# Nanobody variants against a Sphingobium 3'-5' exonuclease

Target, a 3'-5' exonuclease from Sphingobium: MILDIATRIEVPKRGGAERQYRSPVRSLVCEGIVAVAMLEFEVDQEGFCSNFSLESMDRRMAGESAVVVKAERKLAALLKNEGALIMHHGRRDLAALRLAALRHFHFSIGGAVNWLIDDQGGYFDLVTMLASGTGEEDEFRDLVARFGGGLKSPQTLPVGPVRRERVTAEVNVVQAMMVYLHLLAEIRRSFQPLSHGMMALTDFISSRSSSSPHLIQLLETEVFKTFDTIPF

Starting nanobody: QVQLVESGGGLVQAGGSLRLSCTASGRTASDYNRAWFRQAPGKEREFLATVGGSGSNGYYMDSVKGRFTISRDKGKNTVYLQMDSLKPEDTAVYYCTARGFYLFGESYWGQGTQVTVSS

Backbone model:
């Protein structure tokens, strides 16, 4: 499963004046959970990926608490099945999720999140593994520009900011999948898992044209055109 | 290829303790997450606990939390399941697993070891 968590800084008003925070360290306690996107897939022993599914939720659909609960339940189910987790800012995003659960009085659901944060053995971080791991926000965008089809954000949709974050999270997990497929080709010294995975991902995106029209734009990228025209 | 061999199963009385071992052939250190499952007669396989490549902490199902402890040795080729306060309901075949940390299609299972808890 690939998970992306969209957050936003939420500075509480006190005394009718907005307080500017000047801390040299950004506080995660000021970040609210806006949306989540989850791309699930199956991988065989040879590294061939299939059976894609995409779920997403934003806080306008059912509130922040429901978004938090959905993500935490998916993570617990993933660990119960020994599923693998991919993220690109996993430590930051999982910490934000844990703090959001505390704001909503959810300790019992967070057992999986606590283990994923504390042991570092529970998830694969694309930025940490493929980049310098310096924690620069643009490192994932640089990986995407090289391997993920060059589309940095969805084309403009006439939607509100919360729904836009959910749409962006959906694009992010698909682009992270493309980055992961290129990593598989490097590790396996074979382009077959990459070619197969890109074809399966193309079919998946095409099947969602009505529900996720913003994903169709990824099919027009140079990466997808390359795999559509070159046999391996 | 990875081969897994479980050992340490047997007969034990209720309230007793048992330690299972699982030794992996090949490279299994930080490249694999390790887990324990069990299967009672006529039931589906049940996940019990997992430990990551670092080997620092385990993640446990509520049914065994506080009674069972998963750990890895130095060099991380052997994993253990310490089982305390055993109950007749813990009677099952116990399997160890190795799943690729970044090669997600890689999943290996041991042959299993029988644990029987008498009342």
């Amino acid at each position: 499963m690939i998970l992306d968590i969209a957050t936003r800084i939420e500075v509480p008003k006190r005394g009718g004046a907005e307080r500017q925070y000047r801390s040299p360290v950004r506080s995660l306690v000021c970040e609210g959970i806006v949306a989540v996107a989850m791309l699930e897939f199956e991988v065989d022993q040879e590294g061939f990926c299939s059976n894609f599914s995409l779920e997403s939720m934003d806080r306008r659909m059912a509130g922040e608490s429901a978004v938090v609960v959905k993500a935490e339940r998916k993570l617990a189910a993933l660990l119960k099945n020994e599923g693998a987790l991919i993220m690109h800012h996993g430590r930051r995003d999982l910490a934000a999720l844990r703090l959001a659960a505390l704001r909503h009085f959810h300790f019992s659901i967070g057992g999986a999140v606590n283990w994923l944060i504390d042991d570092q053995g529970g998830y694969f971080d694309l930025v940490t593994m493929l980049a310098s791991g310096t924690g620069e926000e643009d490192e994932f965008r640089d990986l995407v520009a090289r391997f993920g089809g060059g589309l940095k954000s969805p084309q403009t949709l006439p939607v509100g900011p919360v729904r836009r974050e959910r749409v962006t999270a959906e694009v992010n997990v698909v682009q992270a999948m493309m980055v992961y497929l290129h990593l598989l080709a490097e590790i396996r010294r074979s382009f077959q898992p990459l070619s197969h995975g890109m074809m399966a991902l193309t079919d998946f995106i095409s099947s969602r044209s009505s529900s996720s029209p913003h994903l169709i734009q990824l099919l027009e990228t140079e990466v997808f055109k390359t795999f559509d025209t070159i046999p391996f | 290829q990875v081969q897994l061999v479980e050992s340490g199963g047997g007969l034990v009385q209720a309230g007793g303790s048992l330690r299972l071992s699982c030794t992996a052939s090949g490279r299994t250190a930080s490249d694999y997450n390790r887990a324990w499952f069990r299967q009672a007669p006529g039931k589906e396989r049940e996940f019990l606990a997992t430990v990551g490549g670092s080997g620092s902490n385990g993640y446990y199902m509520d049914s065994v939390k506080g009674r069972f402890t998963i750990s890895r040795d130095k060099g991380k080729n052997t994993v253990y399941l310490q089982m305390d306060s055993l109950k007749p309901e813990d009677t099952a075949v116990y399997y160890c697993t190795a799943r690729g940390f970044y090669l997600f299609g890689e999943s290996y299972w041991g042959q299993g070891t029988q644990v029987t808890v008498s009342s």

Every structure and every outcome below was computed by a prediction model, and none has been checked by experiment.

## 1. S54->N + Y102->A + S107->A

In the parent, S54 in CDR2 hydrogen-bonded to the target's D119. In CDR3, Y102 lay against the target's F124 and I187 and made a backbone hydrogen bond to Y180, while S107 only grazed Q45. This variant was predicted to bind worse, so the parent stayed as it was. The complex was not placed with confidence, so no new contacts can be read from it. A likely factor is the loss of the large aromatic side chain at 102, but three substitutions came together and none can be blamed alone.

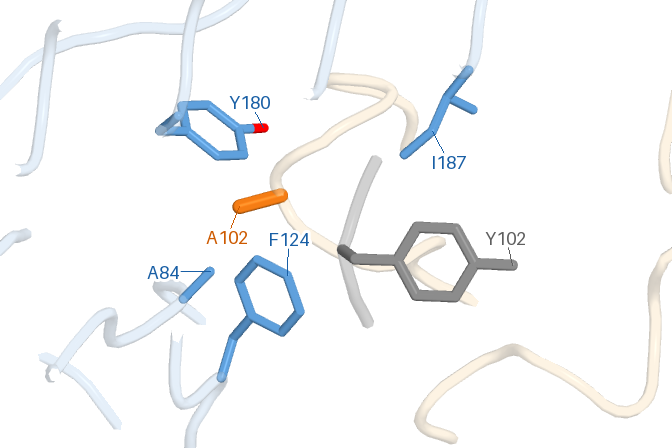
Y102->A laid onto the earlier design's pose, with the old side chain in gray, the new one in orange and the target's A84, F124, Y180 and I187 in blue. Each close-up shows one of several predicted models, with close polar atoms joined by dashes; the text goes by what most predictions agree on, which may be fewer bonds.

## 2. S56->Q + Y102->L + S107->F

S56, in CDR2, sat at the edge of the target's D119. Y102 and S107 had the same contacts as before: F124, I187 and Y180 for the tyrosine, a brush with Q45 for the serine. The variant ranked level with the parent, which was kept. L102 held all of the tyrosine's contacts, including the backbone hydrogen bond, and F107 now rested on the target's E82. Q56 was still only near D119, and F104 lost its contact with V43. Leucine is also greasy and fairly large, which probably let it stand in for tyrosine here.

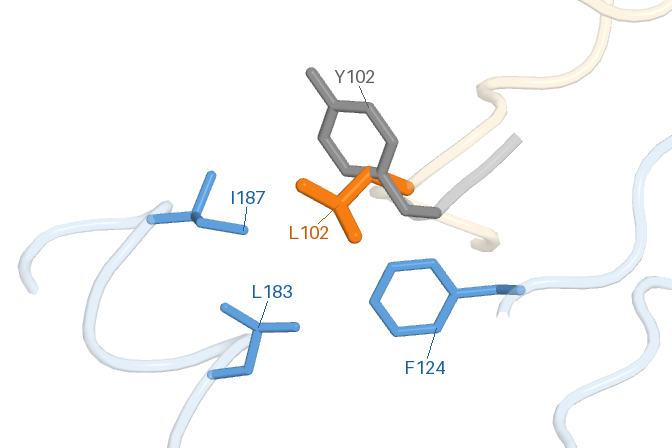
Y102->L beside the target's F124, L183 and I187.

## 3. V51->S + R99->N + F101->Q

V51, in CDR2, was only marginally in contact with the target's W115. In CDR3, R99 hydrogen-bonded to the backbone of the target's E82 and lay along that residue, and F101 sat against G121, Y123 and F124. The variant ranked far lower, and the parent was retained. With no reliable placement of the complex, the new contacts are unknown. Asparagine lacks the positive charge that arginine offers to the acidic E82, which probably hurt, though the other two substitutions may have contributed as much.

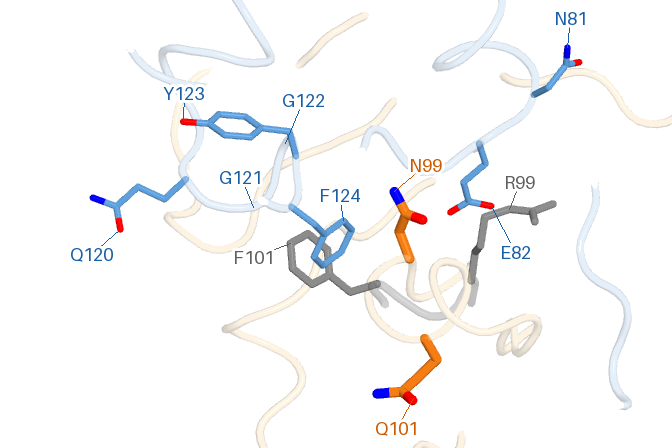
R99->N and F101->Q near the target's N81, E82, Q120, G121, G122, Y123 and F124.

## 4. G58->I + F104->I

G58 in CDR2 just reached the target's W115. F104 in CDR3 was buried among F41, V43, A84, I86, F124 and Y180 of the target. This pair was expected to be a far weaker binder, and the parent did not change. The model gave no dependable pose, so the contacts don't say which substitution did the damage. Isoleucine is hydrophobic, like the phenylalanine it replaced at 104, so polarity is not the problem there. The bulk added at 58 is a reasonable suspect.

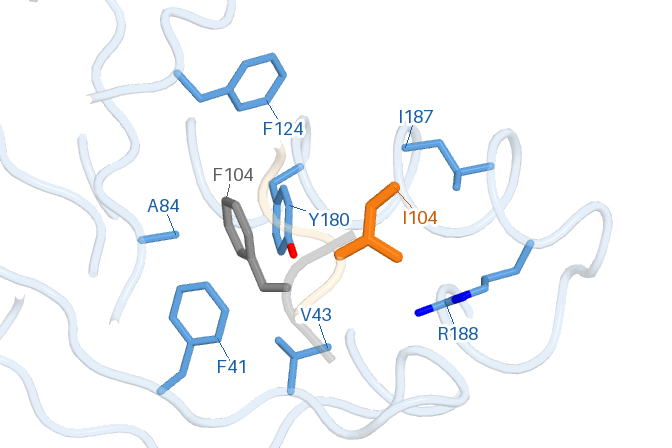
F104->I among the target's F41, V43, A84, F124, Y180, I187 and R188.

## 5. G58->W + Y102->W

The same glycine, near the target's W115, was changed together with Y102, which still touched F124 and I187 and hydrogen-bonded through its backbone to Y180. The variant was predicted to bind far worse, leaving the parent in place. Again the complex could not be placed confidently. Tryptophan keeps an aromatic ring at 102 but puts a very large side chain where position 58 had none, so crowding is plausible. The pair does not separate the two effects.

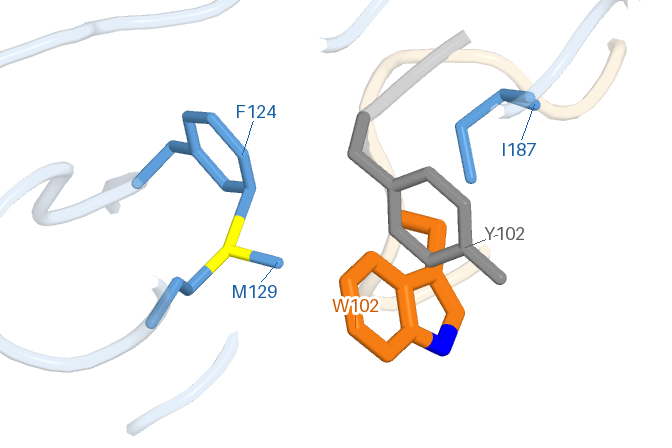
Y102->W near the target's F124, M129 and I187.

## 6. G58->V

Here G58 changed alone, from a residue with no side chain, lying close to the target's W115, to a small branched one. The variant ranked far lower, and the parent carried on. No trustworthy pose came out, so the contacts cannot show why. With nothing else altered, the drop belongs to this substitution, and the simplest inference is that there is little room for a side chain at 58.

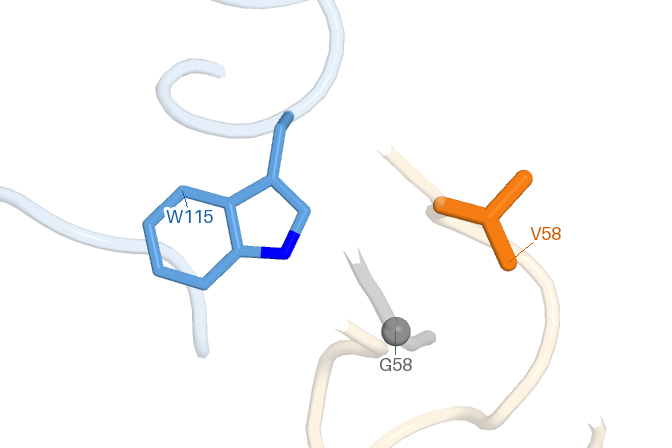
G58->V beside the target's W115.

## 7. G105->P

G105, near the tip of CDR3, skimmed the target's V43, D44 and Q45. Proline there was expected to bind about as well as glycine, so the parent was not replaced. P105 settled against V43, and R99 gained a hydrogen bond to the backbone of the target's G83. In exchange, F104 let go of V43, A84 and I86. The new contacts and the lost ones probably offset each other.

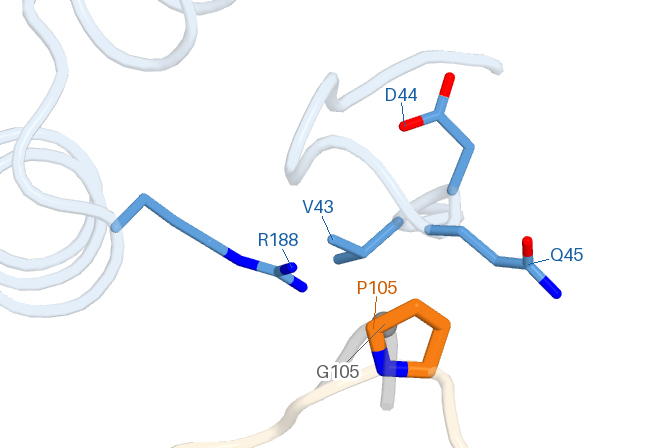
G105->P near the target's V43, D44, Q45 and R188.

## 8. G58->L

Position 58 changed alone once more, this time to leucine, which is larger than valine and branches further from the backbone. The glycine's only neighbor on the target was W115. The variant was predicted to be a far weaker binder, and the parent remained. No confident arrangement of the complex was found. Since leucine is flexible and hydrophobic, a mismatch with W115 in polarity is unlikely, and lack of space is again the likelier reason.

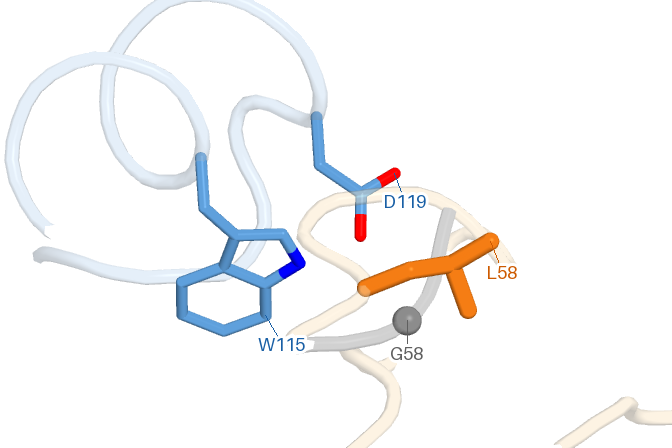
G58->L laid onto the earlier design's pose, with the target's W115 and D119.

## 9. G53->P + F101->V + L103->V

G53 in CDR2 was just within reach of the target's G121. F101 lay against G121, Y123 and F124, and L103 against I187. This variant ranked higher and became the new parent. P53 now rested on G121, V101 kept only G121, and V103 held on to I187. F104 gained a backbone hydrogen bond to R188, while N33 in CDR1 lost its hydrogen bond to the backbone of G121. Smaller hydrophobic side chains in CDR3 may have let the loop settle better, but the three substitutions cannot be told apart.

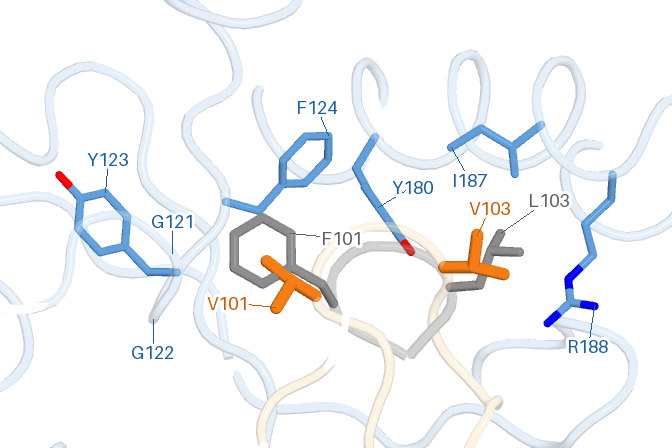
F101->V and L103->V near the target's G121, G122, Y123, F124, Y180, I187 and R188.

## 10. Y59->S + V101->A

In the new parent, Y59 in CDR2 covered the target's L79, G111, A112 and W115, and V101 touched G121. With both residues cut down, the variant was predicted to bind far worse, and the parent was kept. The pose was too uncertain to read. Serine is small and polar, so it cannot cover that hydrophobic patch as tyrosine does. This probably mattered, although V101->A may have added to the loss.

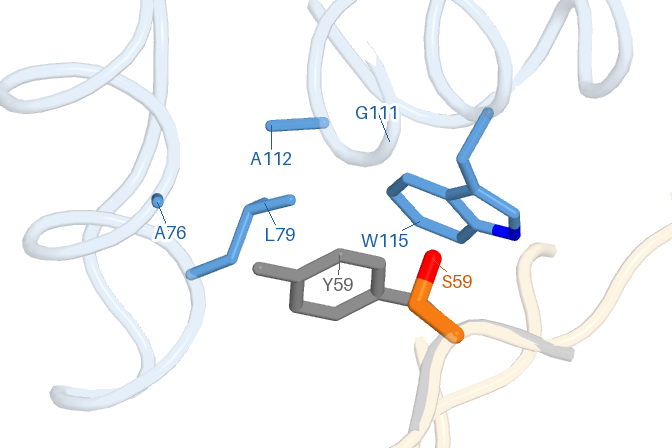
Y59->S laid onto the earlier design's pose, with the target's A76, L79, G111, A112 and W115.

## 11. S54->N

S54, which hydrogen-bonded to the target's D119, was now changed by itself. The variant came out about even with the parent, which stayed. N54 was merely close to D119 and Q120. Elsewhere, P53 left G121 and R99 gave up its salt bridge with E82, but R99 also picked up a hydrogen bond to the backbone of G83 and contact with A84, and V101 reached G122. Those gains may have made up for the lost hydrogen bond at 54.

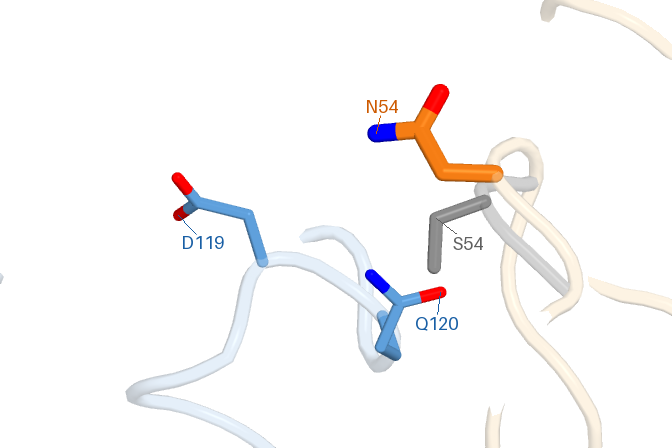
S54->N near the target's D119 and Q120.

## 12. N57->S + F104->L

N57 in CDR2 made a backbone hydrogen bond to the target's W115. F104 sat among F41, V43, A84, I86 and Y180, with a backbone hydrogen bond to R188. The variant was expected to be a stronger binder and became the parent. S57 kept its backbone bond. L104 kept every contact of the phenylalanine and added a backbone hydrogen bond to Y180, while R99 lost its salt bridge with E82. Leucine is smaller but just as greasy, which probably suits this hydrophobic pocket. How much N57->S contributed is unknown.

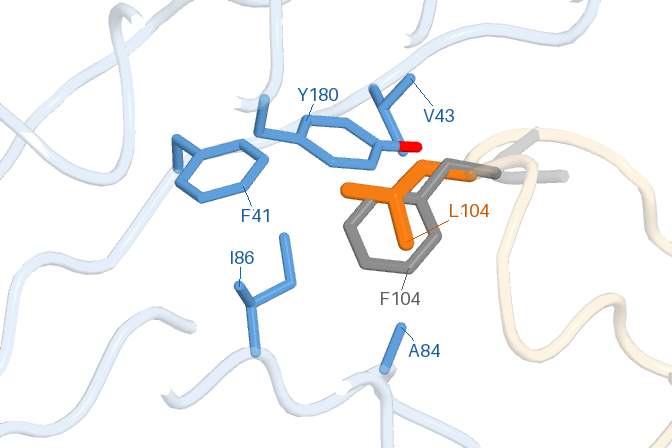
F104->L among the target's F41, V43, A84, I86 and Y180.

## 13. Y59->L + T97->N

Y59 still covered L79, G111, A112 and W115 of the target, and T97, at the start of CDR3, hydrogen-bonded to E82. The variant ranked far lower, so the parent held. L59 reached only L79 and W115, and N97 was left at the fringe of E82, though the binder's W109 moved onto that residue. Leucine is hydrophobic but has no aromatic ring, so it probably covers less of the patch than tyrosine. The loss at 97 may also have counted.

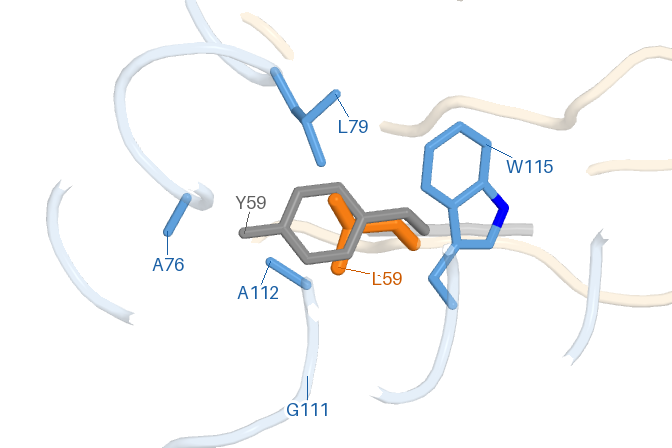
Y59->L near the target's A76, L79, G111, A112 and W115.

## 14. N33->H + Y102->H + L104->T

N33 hydrogen-bonded to the backbone of the target's G122. Y102 touched F124 and M129 and made a backbone hydrogen bond to Y180. L104 filled the pocket of F41, V43, A84, I86 and Y180, with backbone hydrogen bonds to Y180 and R188. The variant was predicted to bind far worse, and the parent was unchanged. H33 lay against W115, H102 had no lasting contact and T104 touched only R188. V103 did gain contact with F124 and Y180, plus a backbone hydrogen bond to Y180. Threonine, being smaller and partly polar, is a poor fit for the greasy pocket, which is the likeliest weakness among the three.

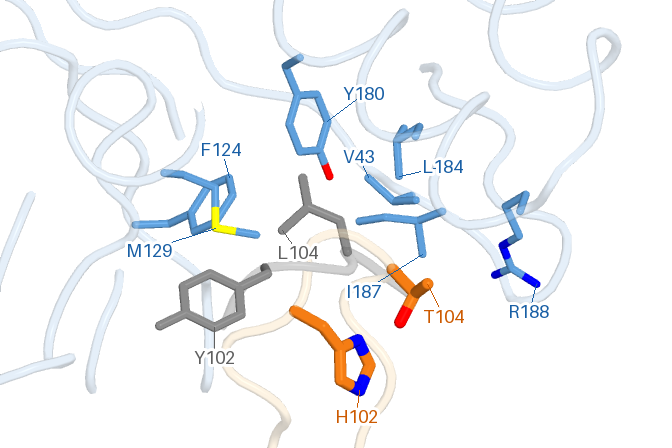
Y102->H and L104->T near the target's V43, F124, M129, Y180, L184, I187 and R188.

## 15. Y102->G

The tyrosine that touched F124 and M129, and bonded through its backbone to Y180, was replaced by glycine, with no other change. The variant ranked higher and became the parent. G102 itself was left only near F124. Next to it, V103 took up contact with F124 and the backbone hydrogen bond to Y180, and V101 exchanged Y123 for G122. L104 lost V43 and its own backbone bond to Y180. Glycine is small and flexible, which may have let V103 take over the tyrosine's role.

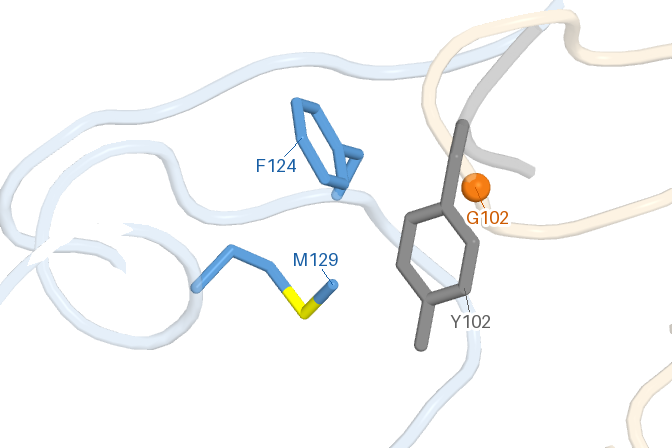
Y102->G near the target's F124 and M129.

## 16. R34->M + G105->P

R34 in CDR1 had no lasting contact with the target, and G105 now brushed A84. The variant was predicted to bind about as well as the parent, which was kept. M34 stayed out of contact, while P105 lay against A84 and L104 gained V43, Q45 and L184. Against that, N33 lost its hydrogen bond to the backbone of G122, S54 its backbone hydrogen bond to D119, and V101 its contact with G122. Gains in one part of the interface were probably offset by losses in another.

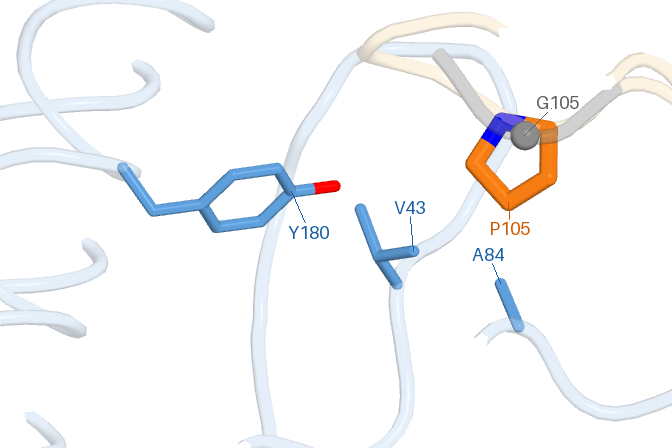
G105->P near the target's V43, A84 and Y180.

## 17. S56->K

S56 hydrogen-bonded to the backbone of the target's D118. Lysine there was expected to make a weaker binder, and the parent was retained. K56 hovered near D118 and D119 without a firm contact. N33 lost its bond to the backbone of G122 and R99 its contact with G83, while V101 regained Y123. A positive charge beside two aspartates ought to help, so charge doesn't explain the result. The lost hydrogen bonds may.

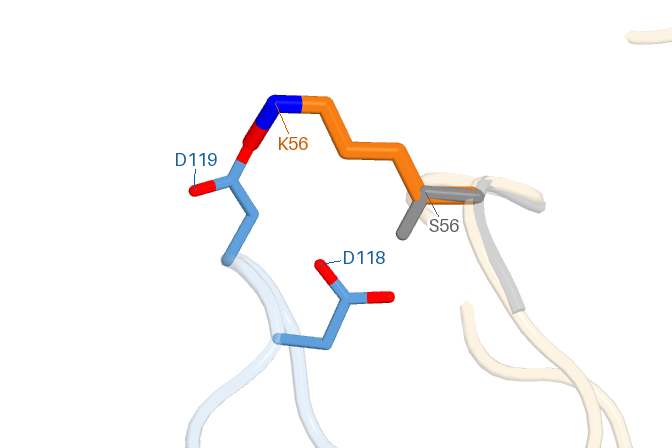
S56->K near the target's D118 and D119.

## The best design

The overall best was the variant from trial 15, which carries G53->P, N57->S, F101->V, Y102->G, L103->V and F104->L. It ranked far higher than the starting nanobody, and its predicted interface is held with moderate confidence.

Final sequence: QVQLVESGGGLVQAGGSLRLSCTASGRTASDYNRAWFRQAPGKEREFLATVGPSGSSGYYMDSVKGRFTISRDKGKNTVYLQMDSLKPEDTAVYYCTARGVGVLGESYWGQGTQVTVSS

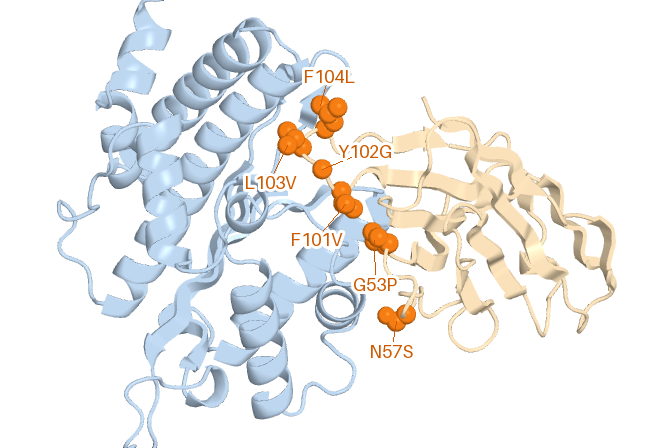
The whole final complex, with the target in pale blue, the binder in pale orange and the side chains that differ from the start as orange spheres.

## What this target wants from a binder

The predictions favor a large aromatic side chain at 59, over the target's L79, G111, A112 and W115. Serine and leucine both ranked far lower there, though each came with a second substitution. Position 58, beside W115, should stay glycine: valine and leucine each failed on their own in the model, and isoleucine and tryptophan did no better in pairs.

In CDR3, position 104 favors a hydrophobic side chain that fills the pocket around F41, A84, I86 and Y180. Leucine was in a variant that ranked higher and threonine in one that ranked far lower, both in company. Isoleucine's poor result is clouded by the change at 58. Valines at 101 and 103 arrived together in a better variant, and V103 now contacts F124, Y180 and I187. At 102, glycine was favored once those valines and L104 were in place. Bulk is therefore not required there, although alanine fared worse in a different background and in company.

E82 is acidic, and the predictions favor keeping R99 and T97 against it, although neither was tested alone. Near D118 and D119, small polar residues suit CDR2: serine is favored over lysine at 56, while serine and asparagine at 54 came out about even. Proline at 105 made no clear difference.

The main things to avoid are any side chain at 58, a smaller or non-aromatic residue at 59 and a polar one at 104.